The target was the (S)-ureidoglycine aminohydrolase cupin domain-containing protein from Actinomycetes.

Target sequence: MTALPAAGTAVVDLVLAHEPLPADEVMSGAPTTAIAVLDDTGDREIGIWEMTPGTARDTEVDELFIVLSGRAIVVFEDPWLPDLEVGPGSVVRLAEGMRTTWTVTETLRKVYIA

Starting antibody Fv, with each chain numbered sequentially: VH: QVQLQESGPGLVKPSETLSLTCTVSGFTSSKYTIHWVRQAPGKGLEWLGVIKLTGRTGYNTPFTSRLTISVDTSKNQFSLKLSSVTAADTAVYYCARLDFSLSTHWGQGTLVTVSS VL: EIVLTQSPDFQSVTPKEKVTITCRASQSVYSFLHWYQQKPDQSPKLLIKHASTLESGIPSRFSGSGSGTDFTLTINSLEAEDAATYYCQQAKSLPWTFGQGTKLEIK

Predicted complex (target, then binder):
């Protein structure tokens, strides 16, 4: 278990360990992702997610996220929703069961609450 | 205010093409989808298809060979064309913006009758 | 294609009574299930979105519940103006589908 300290945590410059995405999720490029859990002691997980440039499919969970840096386009395949451009300062809510395609053009780091 | 208005001929002959326009106004931005839904007299609602502003579409399976949905973003107009119509295509046709995360809006509907 | 089956098809009800309409999906639609009211010669009117969220301007006597495959619309203390046909609609996967409708009439 990891807990956020009462003093908070600086996340912008945190160095993250990346892994390649599974090949069956990758549509183009060679994107990698990293996850760092900041707090998982309550009913929700708070963490950092980062993805390097490329295009990959994902199935989402219930989540609120805030983009710290980078740029991407999120295409919603199921349900059918308008395309969403995200960049620094974007606040987005995703729902469980959404199938998405992420095209990252600048390495994107987000804080998530799931 | 957001408004959607269907327009087109109320009468179409069998074997011809049904052609409708949905004119959208009152949006100040930018990304939305337009759905087409129809309702035969005394029957339930039937989803026909959807278009994104990029022009990407999705169609209900029975209509994939006959249905074309398109957009002219310079005029804020969406078009529906249904070819080879029969009496079974007689219905009220609706266009709708169905963004359940923000707002939903339906047109008032337009009756199209397919008759000789 | 996801089939939605409503129950009942028709119900005659007395004002002030509680009315329950169910919608069963042939496969999971998660929370992407919406409820509409339609009166004669009118466009459908959204009541409930995402299974349980009341649309702005809709009276609080309407509520929705469920997730996955089983969903319920409840009218808690029916009013005469609630006589209409009610549809559930899934927006999880294309093609989007509607239930067959439930017609409510006032006794």

All structures and binding outcomes described here were predicted by computer, and none was measured.

## Design 1: light-chain Phe32

With leucine in place of light-chain Phe32, the antibody was predicted to bind much less strongly than the starting design, which served as the first template. The phenylalanine had rested against target Pro79, Ala95 and Met98. The variant could not be placed reliably on the target, but leucine, though also hydrophobic, probably failed to cover this patch as a flat ring did.

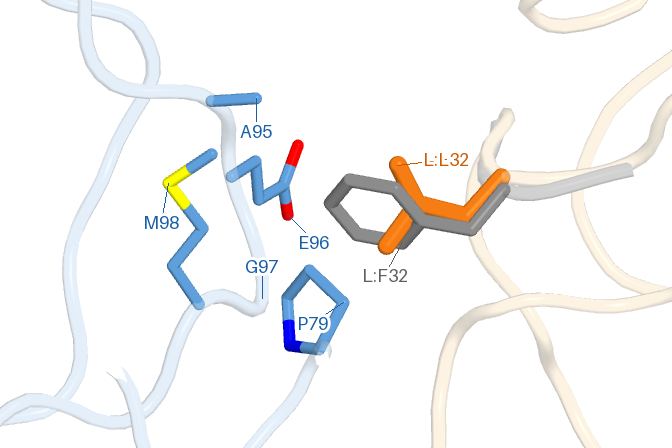
Leucine (orange) in place of light-chain Phe32 (gray), overlaid on the template's pose, with target Pro79, Ala95, Glu96, Gly97 and Met98 in blue. These views use one predicted model apiece and draw its polar contacts as dashes; some don't hold up in repeat predictions, and the text doesn't count them.

## Design 2: heavy-chain Tyr32

Arginine in place of heavy-chain Tyr32 yielded a binder expected to grip the target less firmly than the template. The tyrosine had only grazed target Pro82, and the variant's binding geometry was uncertain, so the contacts did not explain the loss.

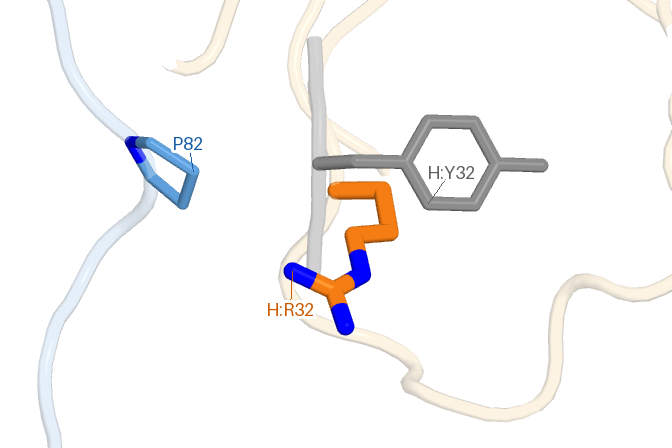
Arginine in place of heavy-chain Tyr32, near target Pro82.

## Design 3: light-chain Tyr30

Serine in place of light-chain Tyr30 made predicted binding much weaker. The tyrosine had lain against target Glu96 and Gly97. Glycine has no side chain and leaves its backbone accessible to a broad ring, a contact that serine was probably too short to make. No dependable model of the new complex was available to confirm this.

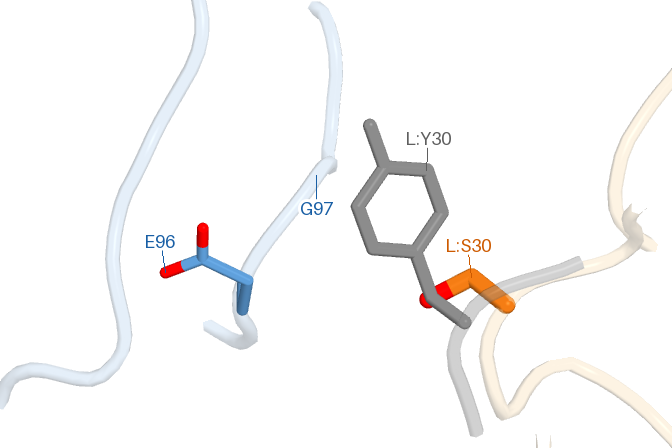
Serine in place of light-chain Tyr30, with target Glu96 and Gly97.

## Design 4: light-chain Tyr30

The variant with aspartate in place of light-chain Tyr30 seemed, in the prediction, to bind less strongly than the template. Its pose was unresolved, but removal of the ring from target Glu96 and Gly97 was again a likely cause. Why aspartate cost less than serine, despite the negative charge of Glu96 nearby, was unclear.

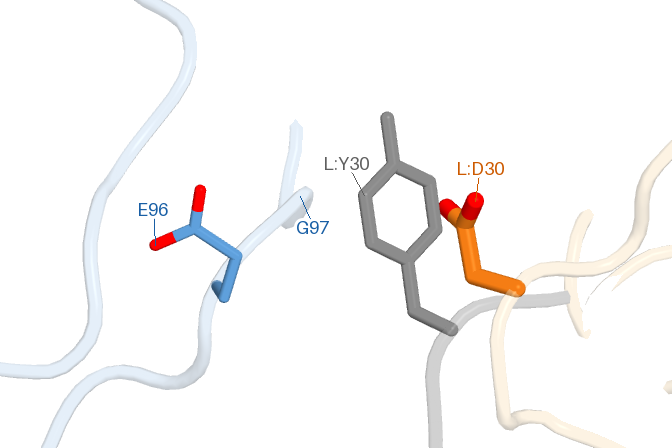
Aspartate in place of light-chain Tyr30, with target Glu96 and Gly97.

## Design 5: heavy-chain Val50 and light-chain Lys92

Methionine in place of heavy-chain Val50, together with leucine in place of light-chain Lys92, gave a much looser computed grip. In the template, the valine touched target Trp80, while the lysine formed a salt bridge with target Asp78 and lay near the like-charged target Arg99. Methionine may have crowded the tryptophan, and leucine could not keep the salt bridge. With two mutations and no trustworthy pose, neither could be singled out.

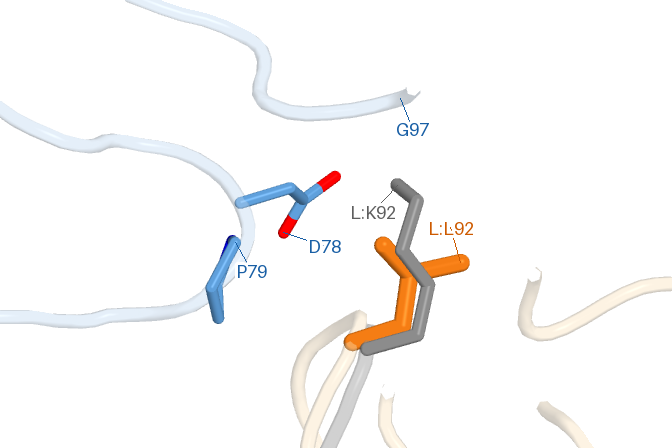
Leucine in place of light-chain Lys92, with target Asp78, Pro79 and Gly97.

## Design 6: heavy-chain Thr33 and light-chain Phe32

Serine in place of heavy-chain Thr33 and valine in place of light-chain Phe32 were together predicted to make binding much weaker. Both shortened a contacting side chain, the first at target Pro82 and the second at target Pro79, Ala95 and Met98. The new contacts could not be established. Design 1 suggested that losing the ring might have been enough, although the serine's share remained unknown.

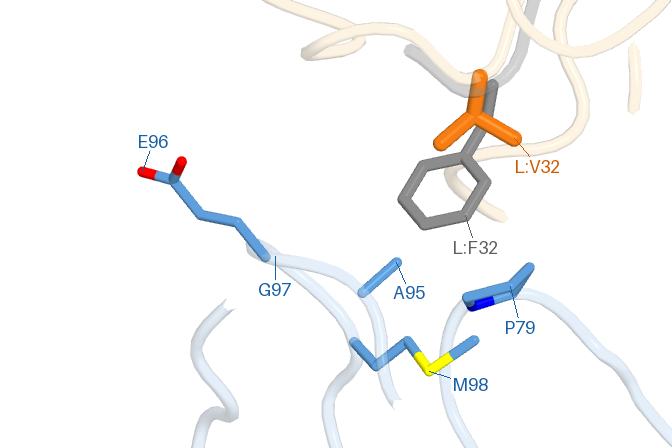
Valine in place of light-chain Phe32, overlaid on the template's pose, with target Pro79, Ala95, Glu96, Gly97 and Met98.

## Design 7: heavy-chain Lys31

With phenylalanine in place of heavy-chain Lys31, the modelled antibody bound about as strongly as the template. A salt bridge to target Glu85 gave way to packing against target Asp83 and Glu85, and light-chain Ser93 gained a backbone hydrogen bond to target Asp78. The gains and the loss apparently balanced, and the mutation was not kept.

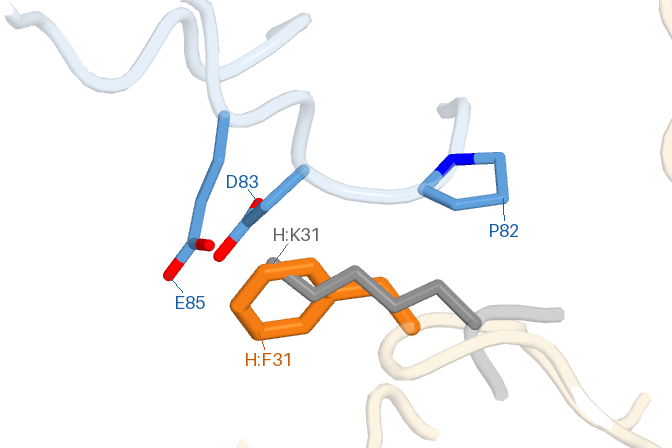
Phenylalanine in place of heavy-chain Lys31, with target Pro82, Asp83 and Glu85.

## Design 8: heavy-chain Arg56

Alanine in place of heavy-chain Arg56 yielded a binder predicted to hold on about as firmly as the template. The salt bridge to target Glu77 disappeared, whereas contact with target Trp80 survived. Salt bridges often contribute little overall, because both charges must shed water to pair, and that may have applied here. The template kept its arginine.

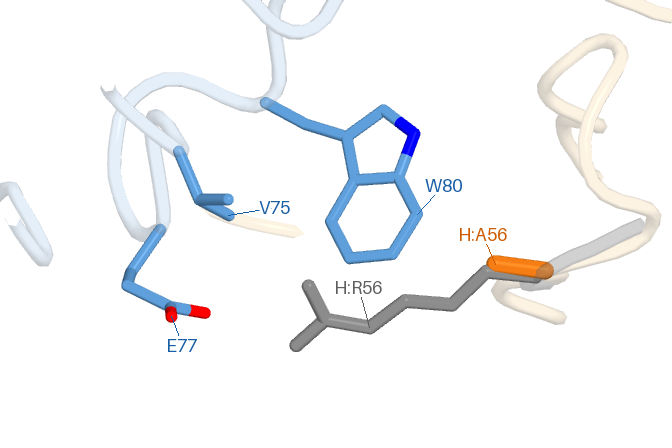
Alanine in place of heavy-chain Arg56, with target Val75, Glu77 and Trp80.

## Design 9: light-chain Tyr30

Threonine in place of light-chain Tyr30 made computed binding much weaker. As with serine and aspartate, no reliable complex emerged. Three small polar residues had now fallen short of tyrosine, which suggested that target Glu96 and Gly97 were better matched by a large, flat surface than by a polar group alone.

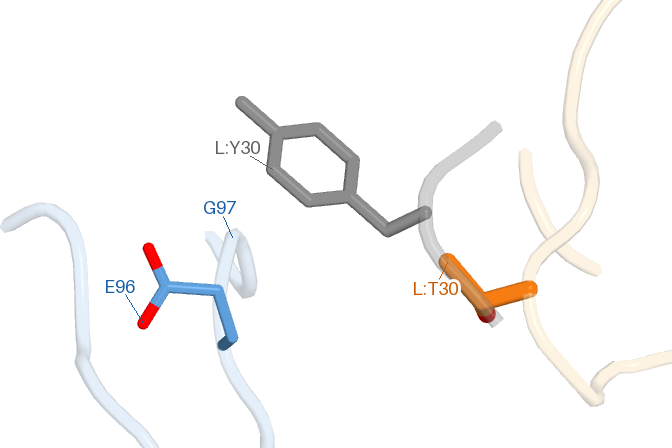
Threonine in place of light-chain Tyr30, with target Glu96 and Gly97.

## Design 10: light-chain Lys92

The variant with tyrosine in place of light-chain Lys92 was predicted to bind more strongly than the template. It gave up the salt bridge to target Asp78, but also removed a positive charge from beside target Arg99. The tyrosine settled against target Asp78, Pro79 and Gly97 and formed a hydrogen bond to the Gly97 backbone. These contacts, perhaps helped by the relief of repulsion, seemed to outweigh the lost ion pair. This design became the template.

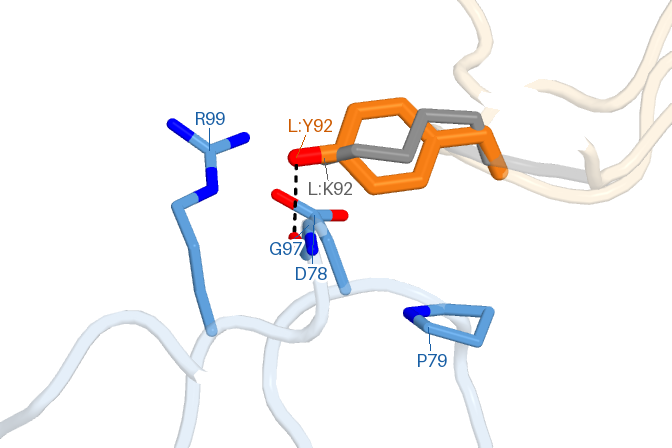
Tyrosine in place of light-chain Lys92, with target Asp78, Pro79, Gly97 and Arg99.

## Design 11: heavy-chain Thr33

Valine in place of heavy-chain Thr33 left the expected grip about as firm as the template's. The two residues have similar branched shapes and both rested on target Pro82, so the threonine hydroxyl appeared dispensable. Elsewhere, light-chain Tyr92 gained a hydrogen bond to target Arg99 and lost its packing against target Pro79. The mutation was not carried forward.

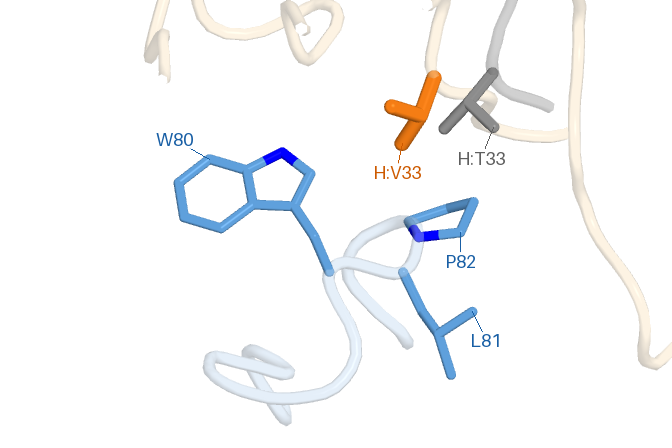
Valine in place of heavy-chain Thr33, with target Trp80, Leu81 and Pro82.

## Design 12: light-chain Tyr92

Histidine in place of light-chain Tyr92 weakened predicted binding. It preserved the hydrogen bond to the backbone of target Gly97, but its smaller, more polar ring lost the packing against target Asp78, Pro79 and Gly97. The comparison implied that tyrosine's value lay at least partly in the surface it covered, and tyrosine was retained.

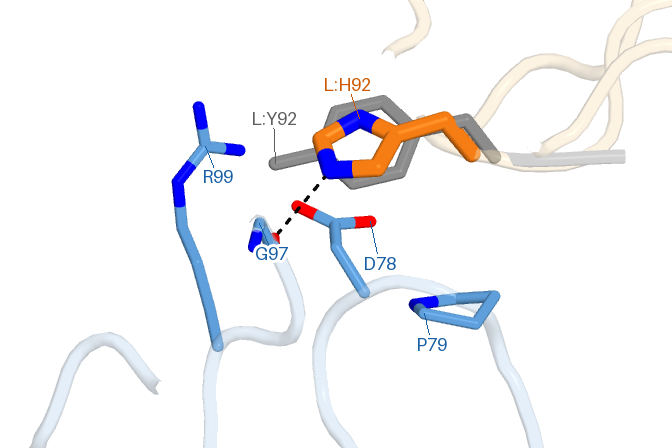
Histidine in place of light-chain Tyr92, with target Asp78, Pro79, Gly97 and Arg99.

## Design 13: light-chain Tyr30 and Phe32

With phenylalanine in place of light-chain Tyr30 and isoleucine in place of light-chain Phe32, the antibody was computed to bind much less strongly than the template. Its position on the target was uncertain. The first mutation removed only a hydroxyl near target Glu96 and Gly97, while the second took the ring away from target Pro79, Ala95 and Met98. Design 1 made the second the likelier cause, but neither was tested alone.

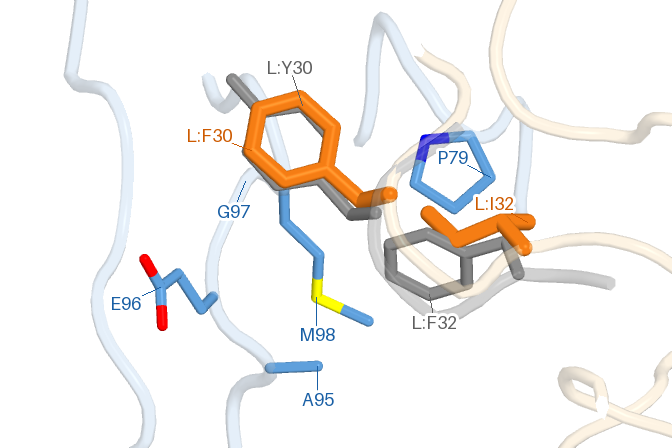
Phenylalanine in place of light-chain Tyr30 and isoleucine in place of light-chain Phe32, with target Pro79, Ala95, Glu96, Gly97 and Met98.

## Design 14: heavy-chain Lys31 and Thr54

Alanine in place of heavy-chain Lys31, combined with asparagine in place of heavy-chain Thr54, yielded a firmer predicted grip. In this template the lysine no longer formed its salt bridge and only brushed target Pro82, Asp83 and Glu85; alanine still brushed the first two. The threonine had made no consistent contact, whereas asparagine just reached target Asp83. Such faint changes did not reveal which mutation helped or why. Both passed into the new template.

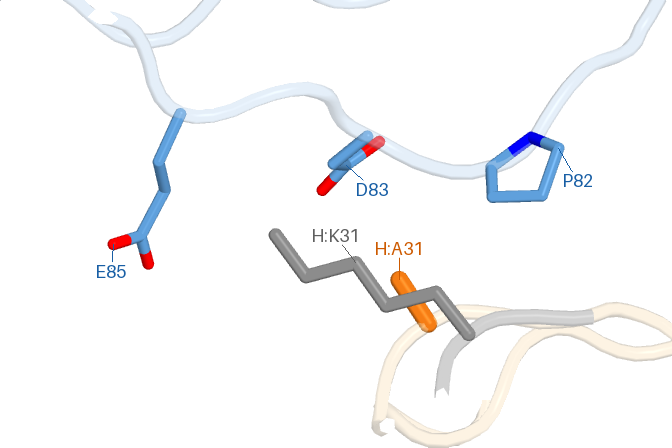
Alanine in place of heavy-chain Lys31, with target Pro82, Asp83 and Glu85.

## Design 15: heavy-chain Phe100

Leucine in place of heavy-chain Phe100 made essentially no difference to modelled binding. Neither side chain touched the target consistently in this comparison, which probably explained why an exchange so costly at light-chain position 32 was tolerated here. The phenylalanine stayed.

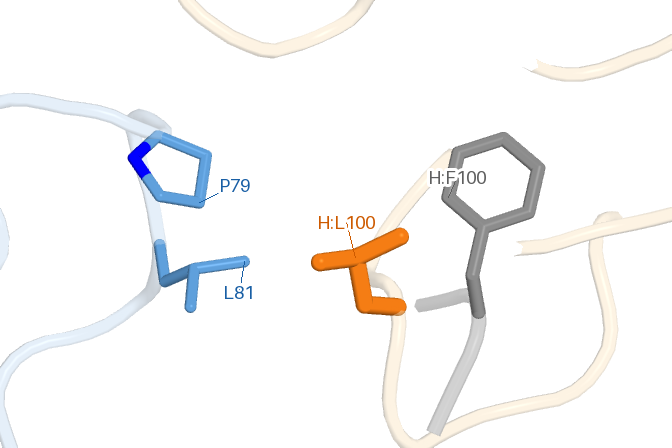
Leucine in place of heavy-chain Phe100, with target Pro79 and Leu81.

## Design 16: light-chain Ala91

The variant with serine in place of light-chain Ala91 was expected to bind less strongly than the template. Alanine had made glancing contact with target Pro79, and serine did no more than graze target Pro79 and Trp80. The contacts offered little explanation, although a hydroxyl may have been poorly suited to these largely nonpolar neighbors.

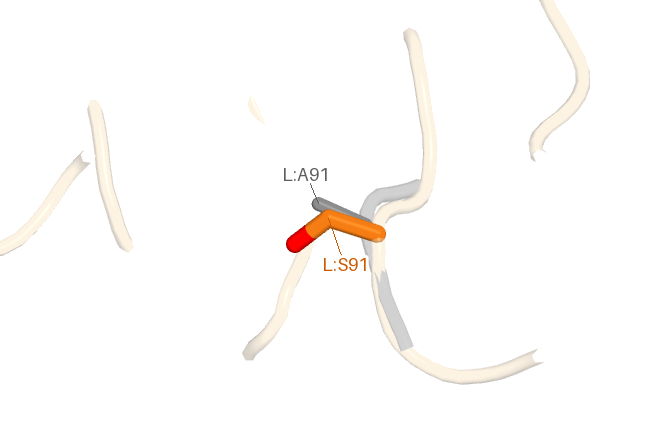
Serine in place of light-chain Ala91, with no target residue near enough to be shown.

## Design 17: heavy-chain Asn54 and light-chain Leu94

Serine in place of heavy-chain Asn54, with valine in place of light-chain Leu94, produced a binder predicted to hold the target less firmly. Serine lost the light touch on target Asp83. Valine still lay against target Trp80, though perhaps less snugly than the longer leucine. Either shortening could have been responsible, and neither was kept.

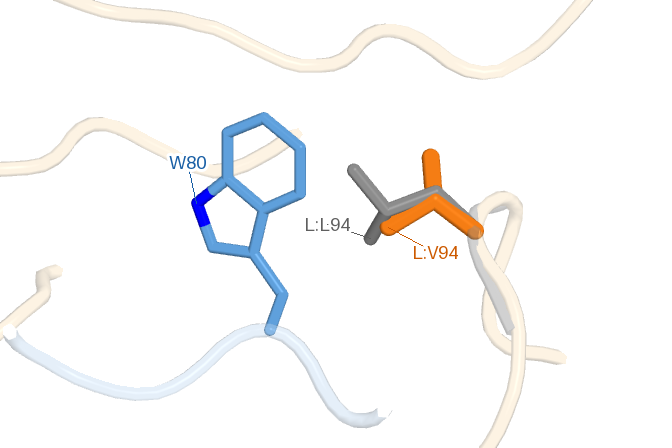
Valine in place of light-chain Leu94, beside target Trp80.

## Design 18: light-chain Ala91

Phenylalanine in place of light-chain Ala91 made predicted binding much stronger. Where alanine had scarcely reached target Pro79, the ring now packed against it, a pairing that is often favorable between aromatic residues and proline. New contacts also appeared between heavy-chain Ala31 and target Pro82, and from heavy-chain Thr33 and Leu98 to target Leu81. Filling one space may thus have seated the target loop more closely against both chains. The mutation was kept.

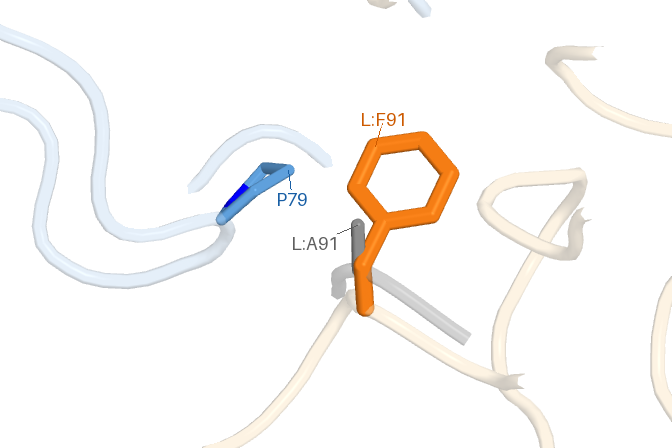
Phenylalanine in place of light-chain Ala91, beside target Pro79.

## The resulting antibody

Design 18 was the best overall, with a confidently modelled interface and much stronger predicted binding than the starting antibody. It had acquired heavy-chain Ala31 and Asn54 and light-chain Phe91 and Tyr92.

Final sequence: VH: QVQLQESGPGLVKPSETLSLTCTVSGFTSSAYTIHWVRQAPGKGLEWLGVIKLNGRTGYNTPFTSRLTISVDTSKNQFSLKLSSVTAADTAVYYCARLDFSLSTHWGQGTLVTVSS VL: EIVLTQSPDFQSVTPKEKVTITCRASQSVYSFLHWYQQKPDQSPKLLIKHASTLESGIPSRFSGSGSGTDFTLTINSLEAEDAATYYCQQFYSLPWTFGQGTKLEIK

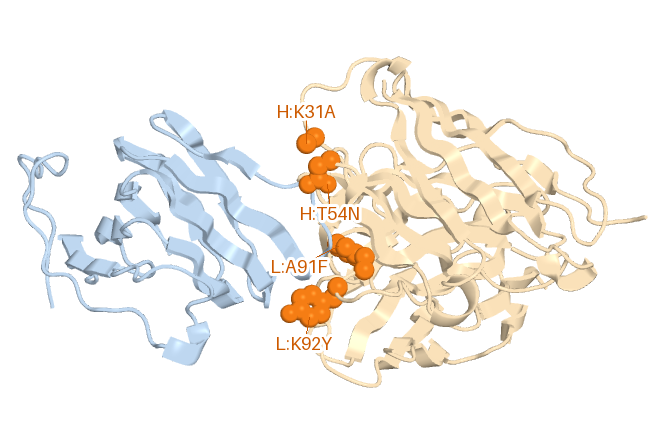
The final complex, with the target in pale blue, the antibody in pale orange and the side chains that differ from the start as orange spheres.

The predictions favored aromatic light-chain residues around target Pro79 and the stretch from Ala95 to Met98. Light-chain Phe32 and Phe91 met the proline, Tyr30 covered target Glu96 and Gly97, and Tyr92 combined packing with hydrogen bonds to the target's Gly97 backbone and Arg99.

The neighboring target loop was held mainly by nonpolar contacts. Target Trp80 lay against heavy-chain Val50, Lys52 and Arg56 and light-chain Leu94. Target Leu81 and Pro82 were shared among heavy-chain Ala31, Thr33, Leu98, Phe100 and Leu102, with Phe100 also reaching target Phe76 and Leu84 in the final complex. Target Asp83 had polar partners, forming a salt bridge with heavy-chain Lys52 and a hydrogen bond with heavy-chain Asn54.

On the whole, the predictions favored close packing over the salt bridges that were tested, and heavy-chain positions 31 and 56 did not need a charge. In the light chain, they argued against small polar residues at position 30, aliphatic residues at 32, serine at 91 and histidine at 92, and favored a large aromatic ring at all four.